# Side-chain replacements in a nanobody against a MoaD/ThiS family protein

## The starting design

The starting design was a nanobody (VHH) modelled against a MoaD/ThiS family protein from Candidatus Cloacimonadota. All structures and binding effects here were predicted from computer models, and none was measured.

Target sequence: MNNRIFKAQRIVITYDRTLQLITDRESEECVVSQNTYFFFILASVLETYPEIKKRFPPGILGFTVNGVPPDDDTLLQDGDIVHFSIPTIGNYLIEGQ

Starting nanobody: EVQLVESGGGLVQAGGSLRLSCAASGSSVSTNVVGWYRQAPGKQRVVVASISSAIPPYYSNSVKGRFTISRDNAKNTVYLQMNSLKPEDTAVYYCWLLEGVRREYWGQGTQVTVSS

In silico complex, binder last:
């Protein structure tokens, strides 16, 4: 039996209105280890919703951790809010349909 | 029902190399984030490296240039090639898989011991 204690952290992932067209949800929770880097959540979102990469050019996707842009070494904490967005150009996605 | 089985750990002299393997079942290494963590005695478990199809592989600063993560999707297996090993690399190494954005899975770990 593995008795190692992992401190589970609940990360809230939120999506802007544009991304909700792909994710079909405003938010979801991710239960991860305390030492999880932001980039792992980014990678997981992109794997879970591959249409994001298909619809948007590289570098368009915006993201923040608790309202602040993360850096390469940003570690996530329990209760952190990771927000994903597409910069608004009015009806960009609607017209692109 | 996702299972991760690590292998390849052992005792090695400083400067040597080891290759760790993580065989996954119940979920795919090709469509999820997979990586390696390690836990040295008396320390917290920390990330070593990760791989996905969505972004370039990640490496912690302490292993960049020495460790390489890779995967074989046909075998559903992820590897960690560890070169130029140092005593500071002594730890239990854990395979880790994040399935979607919701659930992580851990292997049971493999011991790596680097003697001087």
């Amino acid at each position: 039996m593995n008795n190692r204690i992992f401190k589970a952290q609940r990360i809230v992932i939120t999506y802007d209105r544009t991304l909700q067209l792909i994710t079909d949800r405003e938010s979801e929770e991710c239960v991860v280890s305390q030492n999880t880097y932001f980039f792992f959540i980014l990678a997981s979102v992109l794997e879970t919703y591959p249409e994001i990469k298909k619809r948007f050019p590289p570098g368009i996707l915006g993201f923040t951790v608790n309202g602040v842009p993360p850096d390469d070494d940003t570690l996530l904490q329990d209760g952190d809010i990771v927000h994903f967005s597409i910069p608004t150009i009015g009806n960009y996605l609607i017209e692109g349909q | 029902e996702v299972q991760l089985v690590e292998s390849g750990g052992g005792l090695v002299q400083a400067g040597g190399s080891l290759r760790l393997s993580c065989a996954a079942s119940g979920s795919s290494v090709s469509t999820n984030v997979v990586g390696w963590y390690r836990q040295a005695p008396g320390k917290q478990r920390v990330v070593v490296a990760s791989i996905s199809s969505a972004i370039p592989p990640y490496y912690s600063n302490s292993v960049k240039g020495r460790f390489t993560i890779s995967r074989d999707n046909a075998k559903n297996t992820v590897y960690l090639q560890m070169n130029s090993l140092k005593p500071e690399d002594t730890a239990v190494y854990y395979c880790w898989l994040l399935e979607g954005v919701r659930r992580e899975y851990w292997g049971q770990g493999t011991q790596v011991t680097v003697s001087s």

Residues are numbered sequentially along each chain, not by an antibody scheme, and belong to the binder unless marked as the target's.

The nanobody lay across the target helix running from F39 to T48. Y37, V47, S50, Y58 and W96 surrounded target F40, while CDR2 hydrogen-bonded to target E47 and K53. CDR3 reached from the helix to a neighbouring strand, where E104 met target V32 and S33.

## Trial 1: S30Q/S53F/I55L/Y58V

S30 grazed target E47, and S53 hydrogen-bonded to it. I55 rested on target F39 and A43, and Y58 on target Y37 and F40. The predicted verdict was reduced binding.

L55 shifted to target L42, A43 and L46, but Q30 and V58 made no lasting contact, and F53 kept only the backbone bond. Losing a hydroxyl at 53 or a ring at 58 may have been responsible. The starting design remained the running best.

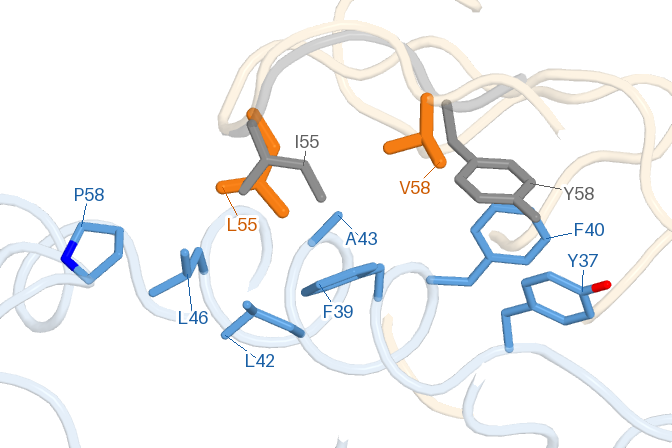
I55L and Y58V near target Y37, F39, F40, L42, A43 and L46, with old side chains gray, new ones orange and target residues blue. Dashes in these pictures mark polar contacts in a single prediction; the text follows the consensus of the predictions, so the two can differ.

## Trial 2: E104D

E104 lay against target V32 and hydrogen-bonded to the backbone and side chain of target S33. Modelled in complex, the variant seemed a much stronger binder.

D104 kept those contacts and added a backbone-to-backbone hydrogen bond with target V31. R103 and W106 also settled against that strand, though V101 lost its bond to target S44. Being one methylene shorter, aspartate probably drew the two backbones together. This became the running best.

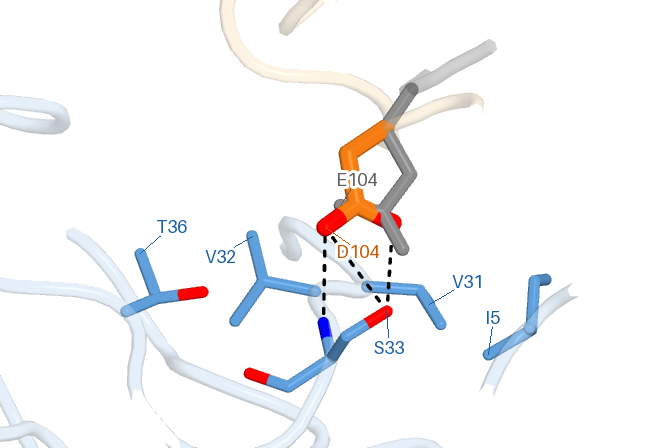
E104D beside target V31, V32, S33 and T36.

## Trial 3: T31N

T31, in CDR1, only brushed target E47. The variant's predicted affinity came out about even with the running best.

N31 was just as peripheral, so its amide apparently found no useful partner. T31 stayed.

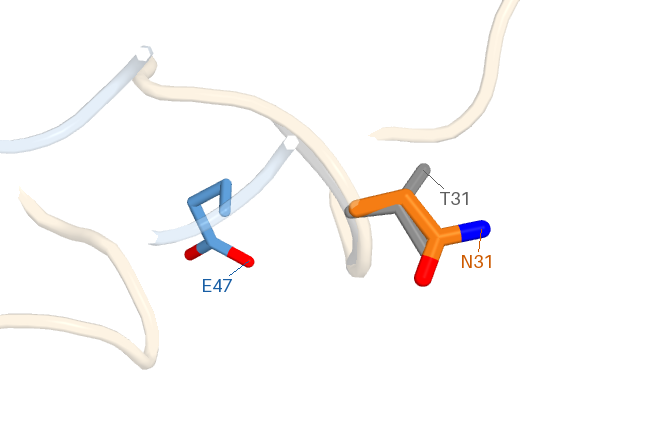
T31N near target E47.

## Trial 4: V101P

V101, in CDR3, nestled among target I13, E28, S44 and V45. My read of the prediction was a probable gain in affinity.

P101 touched target I13, V45 and T48, while binder Y37 lost target F40. These contacts did not explain the gain, though proline may have stiffened the loop in a useful shape. The variant became the running best.

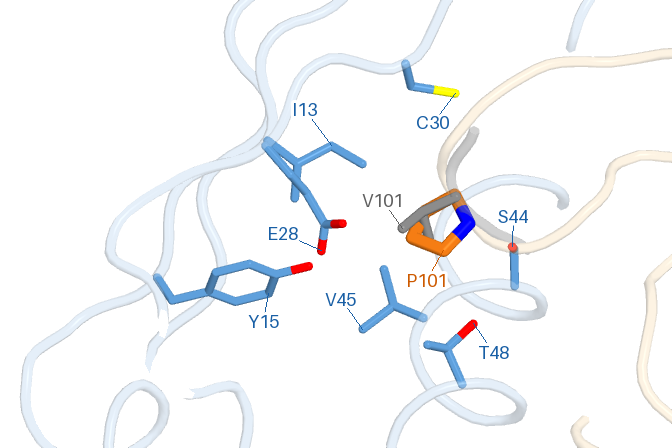
V101P among target I13, E28, S44, V45 and T48.

## Trial 5: N32K/V33N/A54R/R102V

The backbones of N32, A54 and R102 bonded to target E47, K53 and V31, respectively. V33 covered target A43 and S44, and A54 also touched target A43, L46 and E47. The computed verdict was sharply reduced binding.

K32 lost its bond, and N33 traded nonpolar contact for hydrogen bonds to target F40 and E47. R54 reached target P50, and V102 kept the strand pairing. Burying a polar amide at 33 could have been costly, but no replacement was isolated. None was kept.

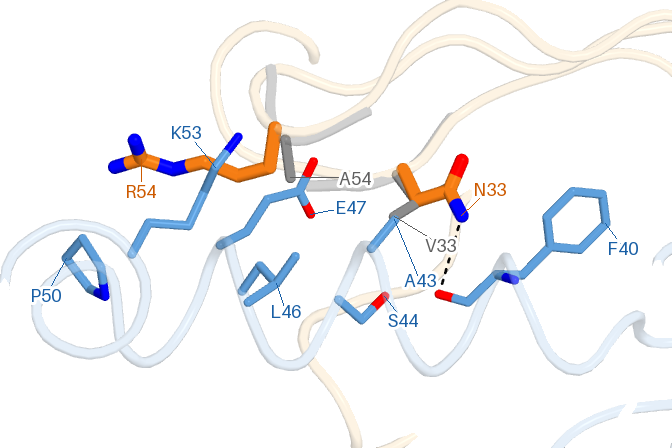
A54R and V33N along target F40, A43, S44, L46, E47, P50 and K53.

## Trial 6: I55L/W96V/P101V/R103E

I55 touched target F39 and A43, W96 touched target F40, and P101 touched target I13, V45 and T48. R103 skimmed target C30 and V31. In the model, this variant appeared to bind more strongly.

E103 formed a salt bridge with target R4. L55 lay on target L42 and A43, and the restored V101 regained its earlier neighbours. V96 still reached target F40, which binder Y37 now touched again. The charge reversal and reduced crowding at 96 were both plausible causes, but could not be separated. All four replacements entered the running best.

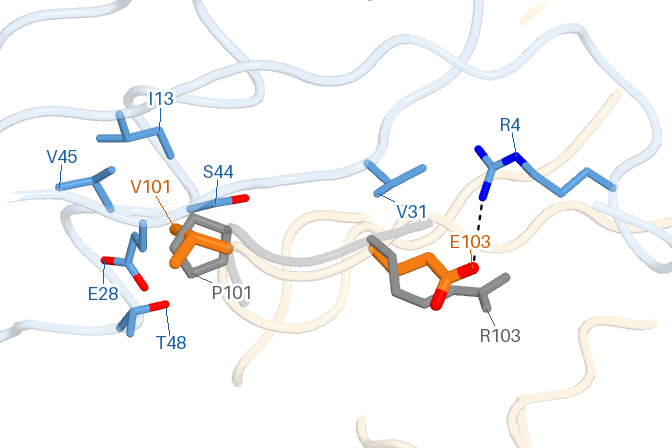
P101V and R103E with target R4, I13, E28, V31, S44 and V45.

## Trial 7: V33W/S50Y/G100Y/R102L

V33 sat on target F40, A43 and S44 and bonded to target E47 through its backbone. S50 touched target F40, G100 lay lightly by target S44 and T48, and R102 paired with target V31. Predicted affinity fell far behind the running best.

The complex could not be modelled reliably. Three large aromatics in place of small residues may have left no room for the helix. The set was dropped.

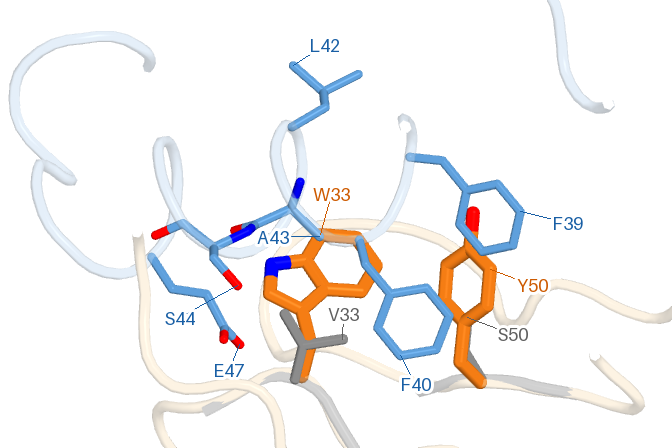
V33W and S50Y laid onto the earlier design's pose, near target F39, F40, A43, S44 and E47.

## Trial 8: S50T/S52A/A54N/D104I

S50 touched target F40, S52 grazed target A43 and E47, and A54 met target L46 and K53. D104 held target V31 to S33 and by now also formed a salt bridge with target R4. I read the prediction as a probable large loss in affinity.

No dependable binding arrangement emerged. Isoleucine cannot make the polar side-chain bonds of D104, which made it a suspect, although the CDR2 replacements may have contributed. Nothing was carried forward.

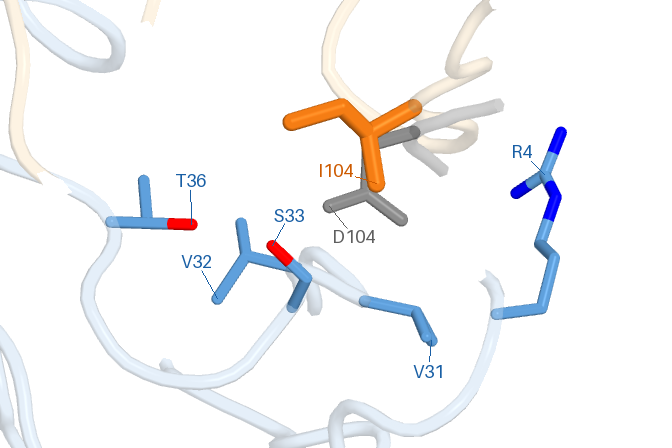
D104I by target R4, V31, V32, S33 and T36.

## Trial 9: S53T

S53 hydrogen-bonded to target E47 through both backbone and side chain. The modelled verdict was essentially unchanged binding.

T53 kept both bonds and added nonpolar contact with target E47, while N32 lost its bond there. E103 and D104 also reached target N2. The shared hydroxyl probably made serine and threonine interchangeable. S53 stayed.

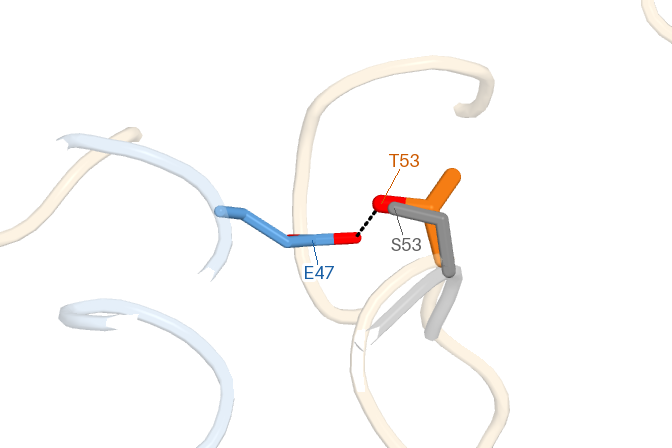
S53T next to target E47.

## Trial 10: T31R/A54I/L98F/D104F

T31 brushed target E47, A54 met target L46 and K53, and L98 lay on target F40 and S44. D104 linked target R4 with the V31 to S33 strand. The modelled variant looked a much weaker binder.

Its placement on the target was too uncertain to assign contacts. Removing the carboxylate at 104 and adding bulk against the helix could each have hurt. The running best stood.

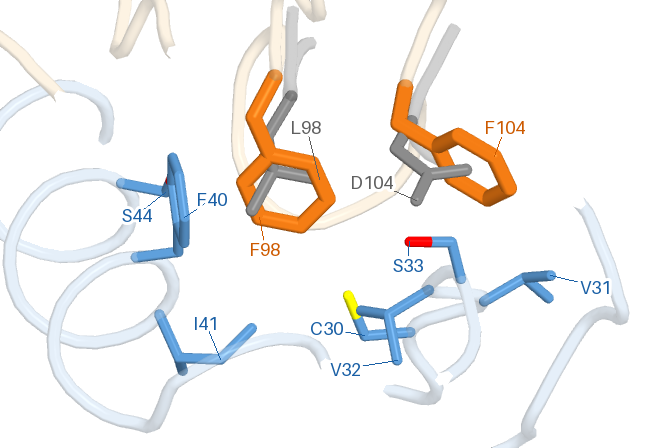
D104F and L98F near target V31, V32, S33, F40 and S44.

## Trial 11: D104E

D104 bonded to target R4, V31 and S33 and rested on target V32. With the starting glutamate restored, computed affinity came out far behind.

E104 still held target V32 and S33 and reached target T36, but lost both the salt bridge and the backbone pairing with target V31. Since the charge was unchanged, the extra length was the likely problem, consistent with trial 2. D104 was retained.

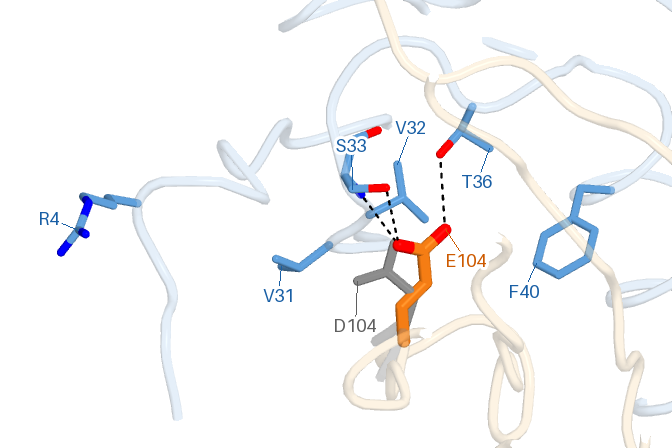
D104E with target R4, V31, V32, S33 and T36.

## Trial 12: Y58L

In the running best, Y58 of CDR2 leaned on target F39. My reading of the model was a likely loss in affinity.

L58 scarcely reached that ring, and V47 lost contact with it too. Leucine seemed a poor substitute for tyrosine at this edge of the interface, and was not kept.

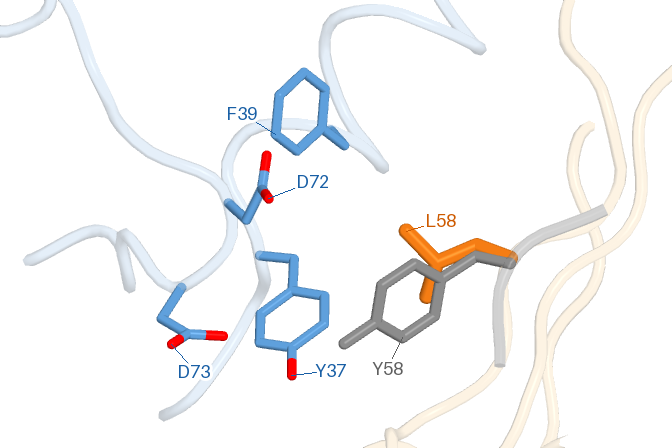
Y58L near target Y37, F39, D72 and D73.

## Trial 13: Y58L/V96W/V101I/D104E

Y58 touched target F39, V96 touched target F40, and V101 sat among target I13, E28, S44 and V45. D104 held target R4 and V31 to S33. The predicted verdict was greatly reduced binding.

L58 and W96 both met target F40, and I101 exchanged target E28 for C30 and T48. E104 again lacked the bonds to target R4 and V31. D104E alone had caused a large predicted loss and Y58L a smaller one, so this said little about the other two replacements. The set was dropped.

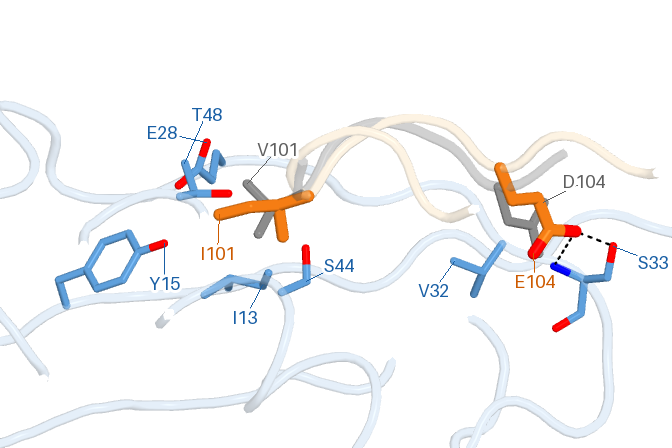
V101I and D104E with target I13, E28, V32, S33, S44 and T48.

## Trial 14: D104Q

D104 combined a salt bridge to target R4 with hydrogen bonds to target V31 and S33. Modelled with the target, the glutamine variant appeared to bind far more weakly.

Q104 preserved the strand bonds and added one to target T36, but being neutral it could not form the salt bridge. Backbone pairing alone was apparently insufficient. Taken with D104E, this suggested the site needed a side chain both short and acidic. D104 stayed.

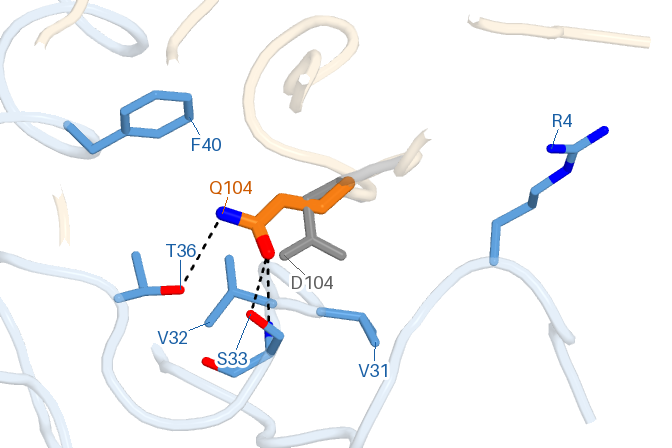
D104Q beside target R4, V31, V32, S33 and T36.

## Trial 15: S30N

S30, in CDR1, made only glancing contact with target E47. Expected affinity came out roughly level with the running best.

N30 remained on the fringe, probably too far out to matter, and was not adopted.

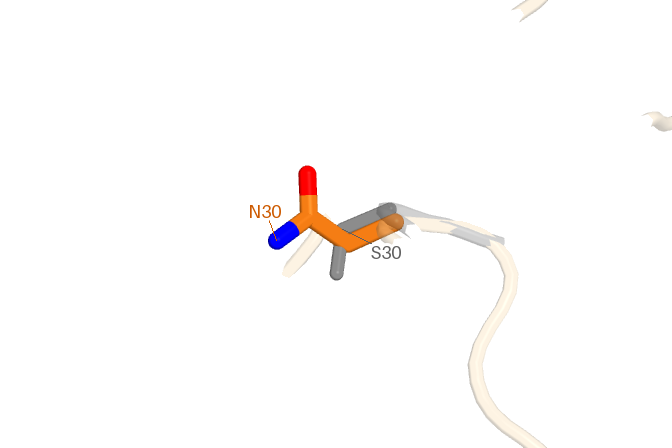
S30N, with no target residue close enough to be drawn.

## Trial 16: Y58F

Y58 rested against target F39. I took the prediction as a probable drop in affinity.

F58 kept that contact. This pointed to a role for the tyrosine hydroxyl, but no partner for it had been identified. N32 lost its bond to target E47, though that had also happened without penalty in trial 9. The contacts left the result unexplained, and Y58 stayed.

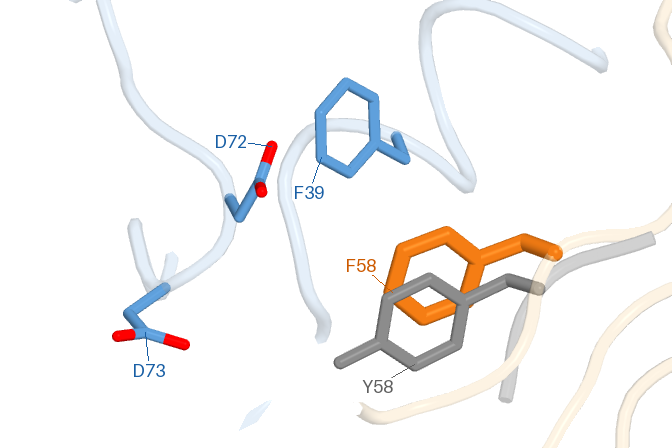
Y58F near target F39, D72 and D73.

## Trial 17: V101I

V101 filled the space between target I13, E28, S44 and V45. The computed verdict was little or no change in binding.

I101 touched the same residues, suggesting that the site accepted an extra carbon without rewarding it. V101 was retained.

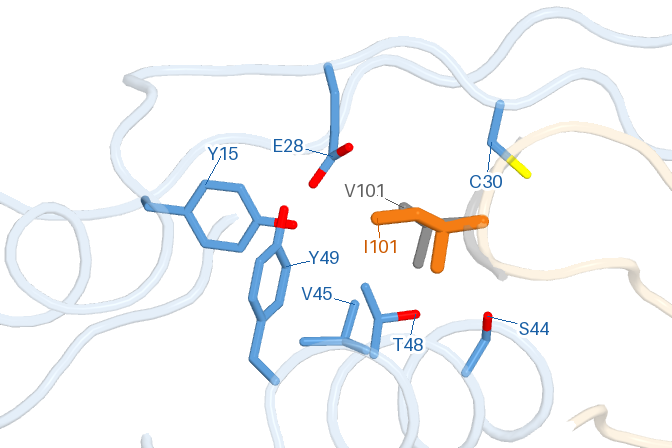
V101I among target E28, C30, S44, V45 and T48.

## Trial 18: Y58I

Y58 lay alongside target F39. In the modelled complex, the isoleucine variant seemed a weaker binder.

I58 still reached target F39, but V47 lost that residue and binder Y37 lost target F40. With leucine, phenylalanine and isoleucine all predicted to be inferior, nonpolar contact alone apparently could not replace tyrosine. The running best was unchanged.

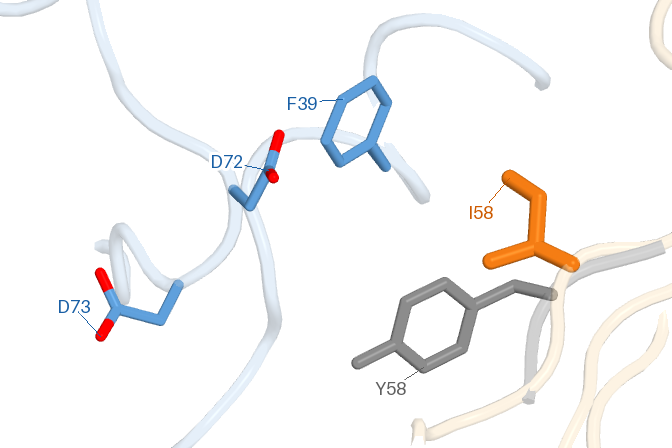
Y58I by target F39, D72 and D73.

## The best design and what the target wants

The best design came from trial 6 and differed from the start by I55L/W96V/R103E/E104D. Its interface was modelled with confidence, and its predicted binding was far better than the starting design's.

Final nanobody: EVQLVESGGGLVQAGGSLRLSCAASGSSVSTNVVGWYRQAPGKQRVVVASISSALPPYYSNSVKGRFTISRDNAKNTVYLQMNSLKPEDTAVYYCVLLEGVREDYWGQGTQVTVSS

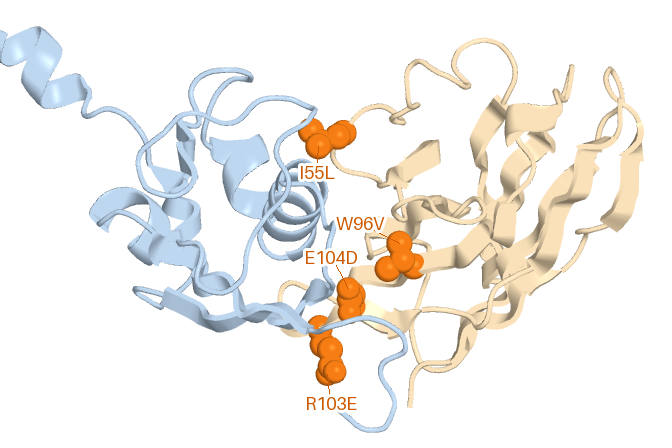
The whole final complex, with the target pale blue, the binder pale orange and side chains that differ from the start as orange spheres.

The predictions most clearly favored aspartate at binder position 104, where it bonded to target V31 and S33 and formed a salt bridge with target R4. Glutamate and glutamine each carried a large predicted penalty. E103 also paired with target R4, though its benefit was never isolated.

Along the helix, the favored design surrounded target F40 with V33, Y37, V47, S50, V96 and L98, and placed L55 on target L42 and A43. Tyrosine was preferred at 58, against target F39. Serine or threonine at 53 supplied a hydroxyl for target E47. Position 101 suited a compact nonpolar residue: isoleucine matched valine, and proline was predicted to beat it in an earlier background. Asparagine at 30 or 31 made little difference.

The predictions argued against lengthening or neutralizing D104, against replacing Y58 and, less certainly because those replacements came in groups, against crowding the helix with bulky side chains or making position 33 polar.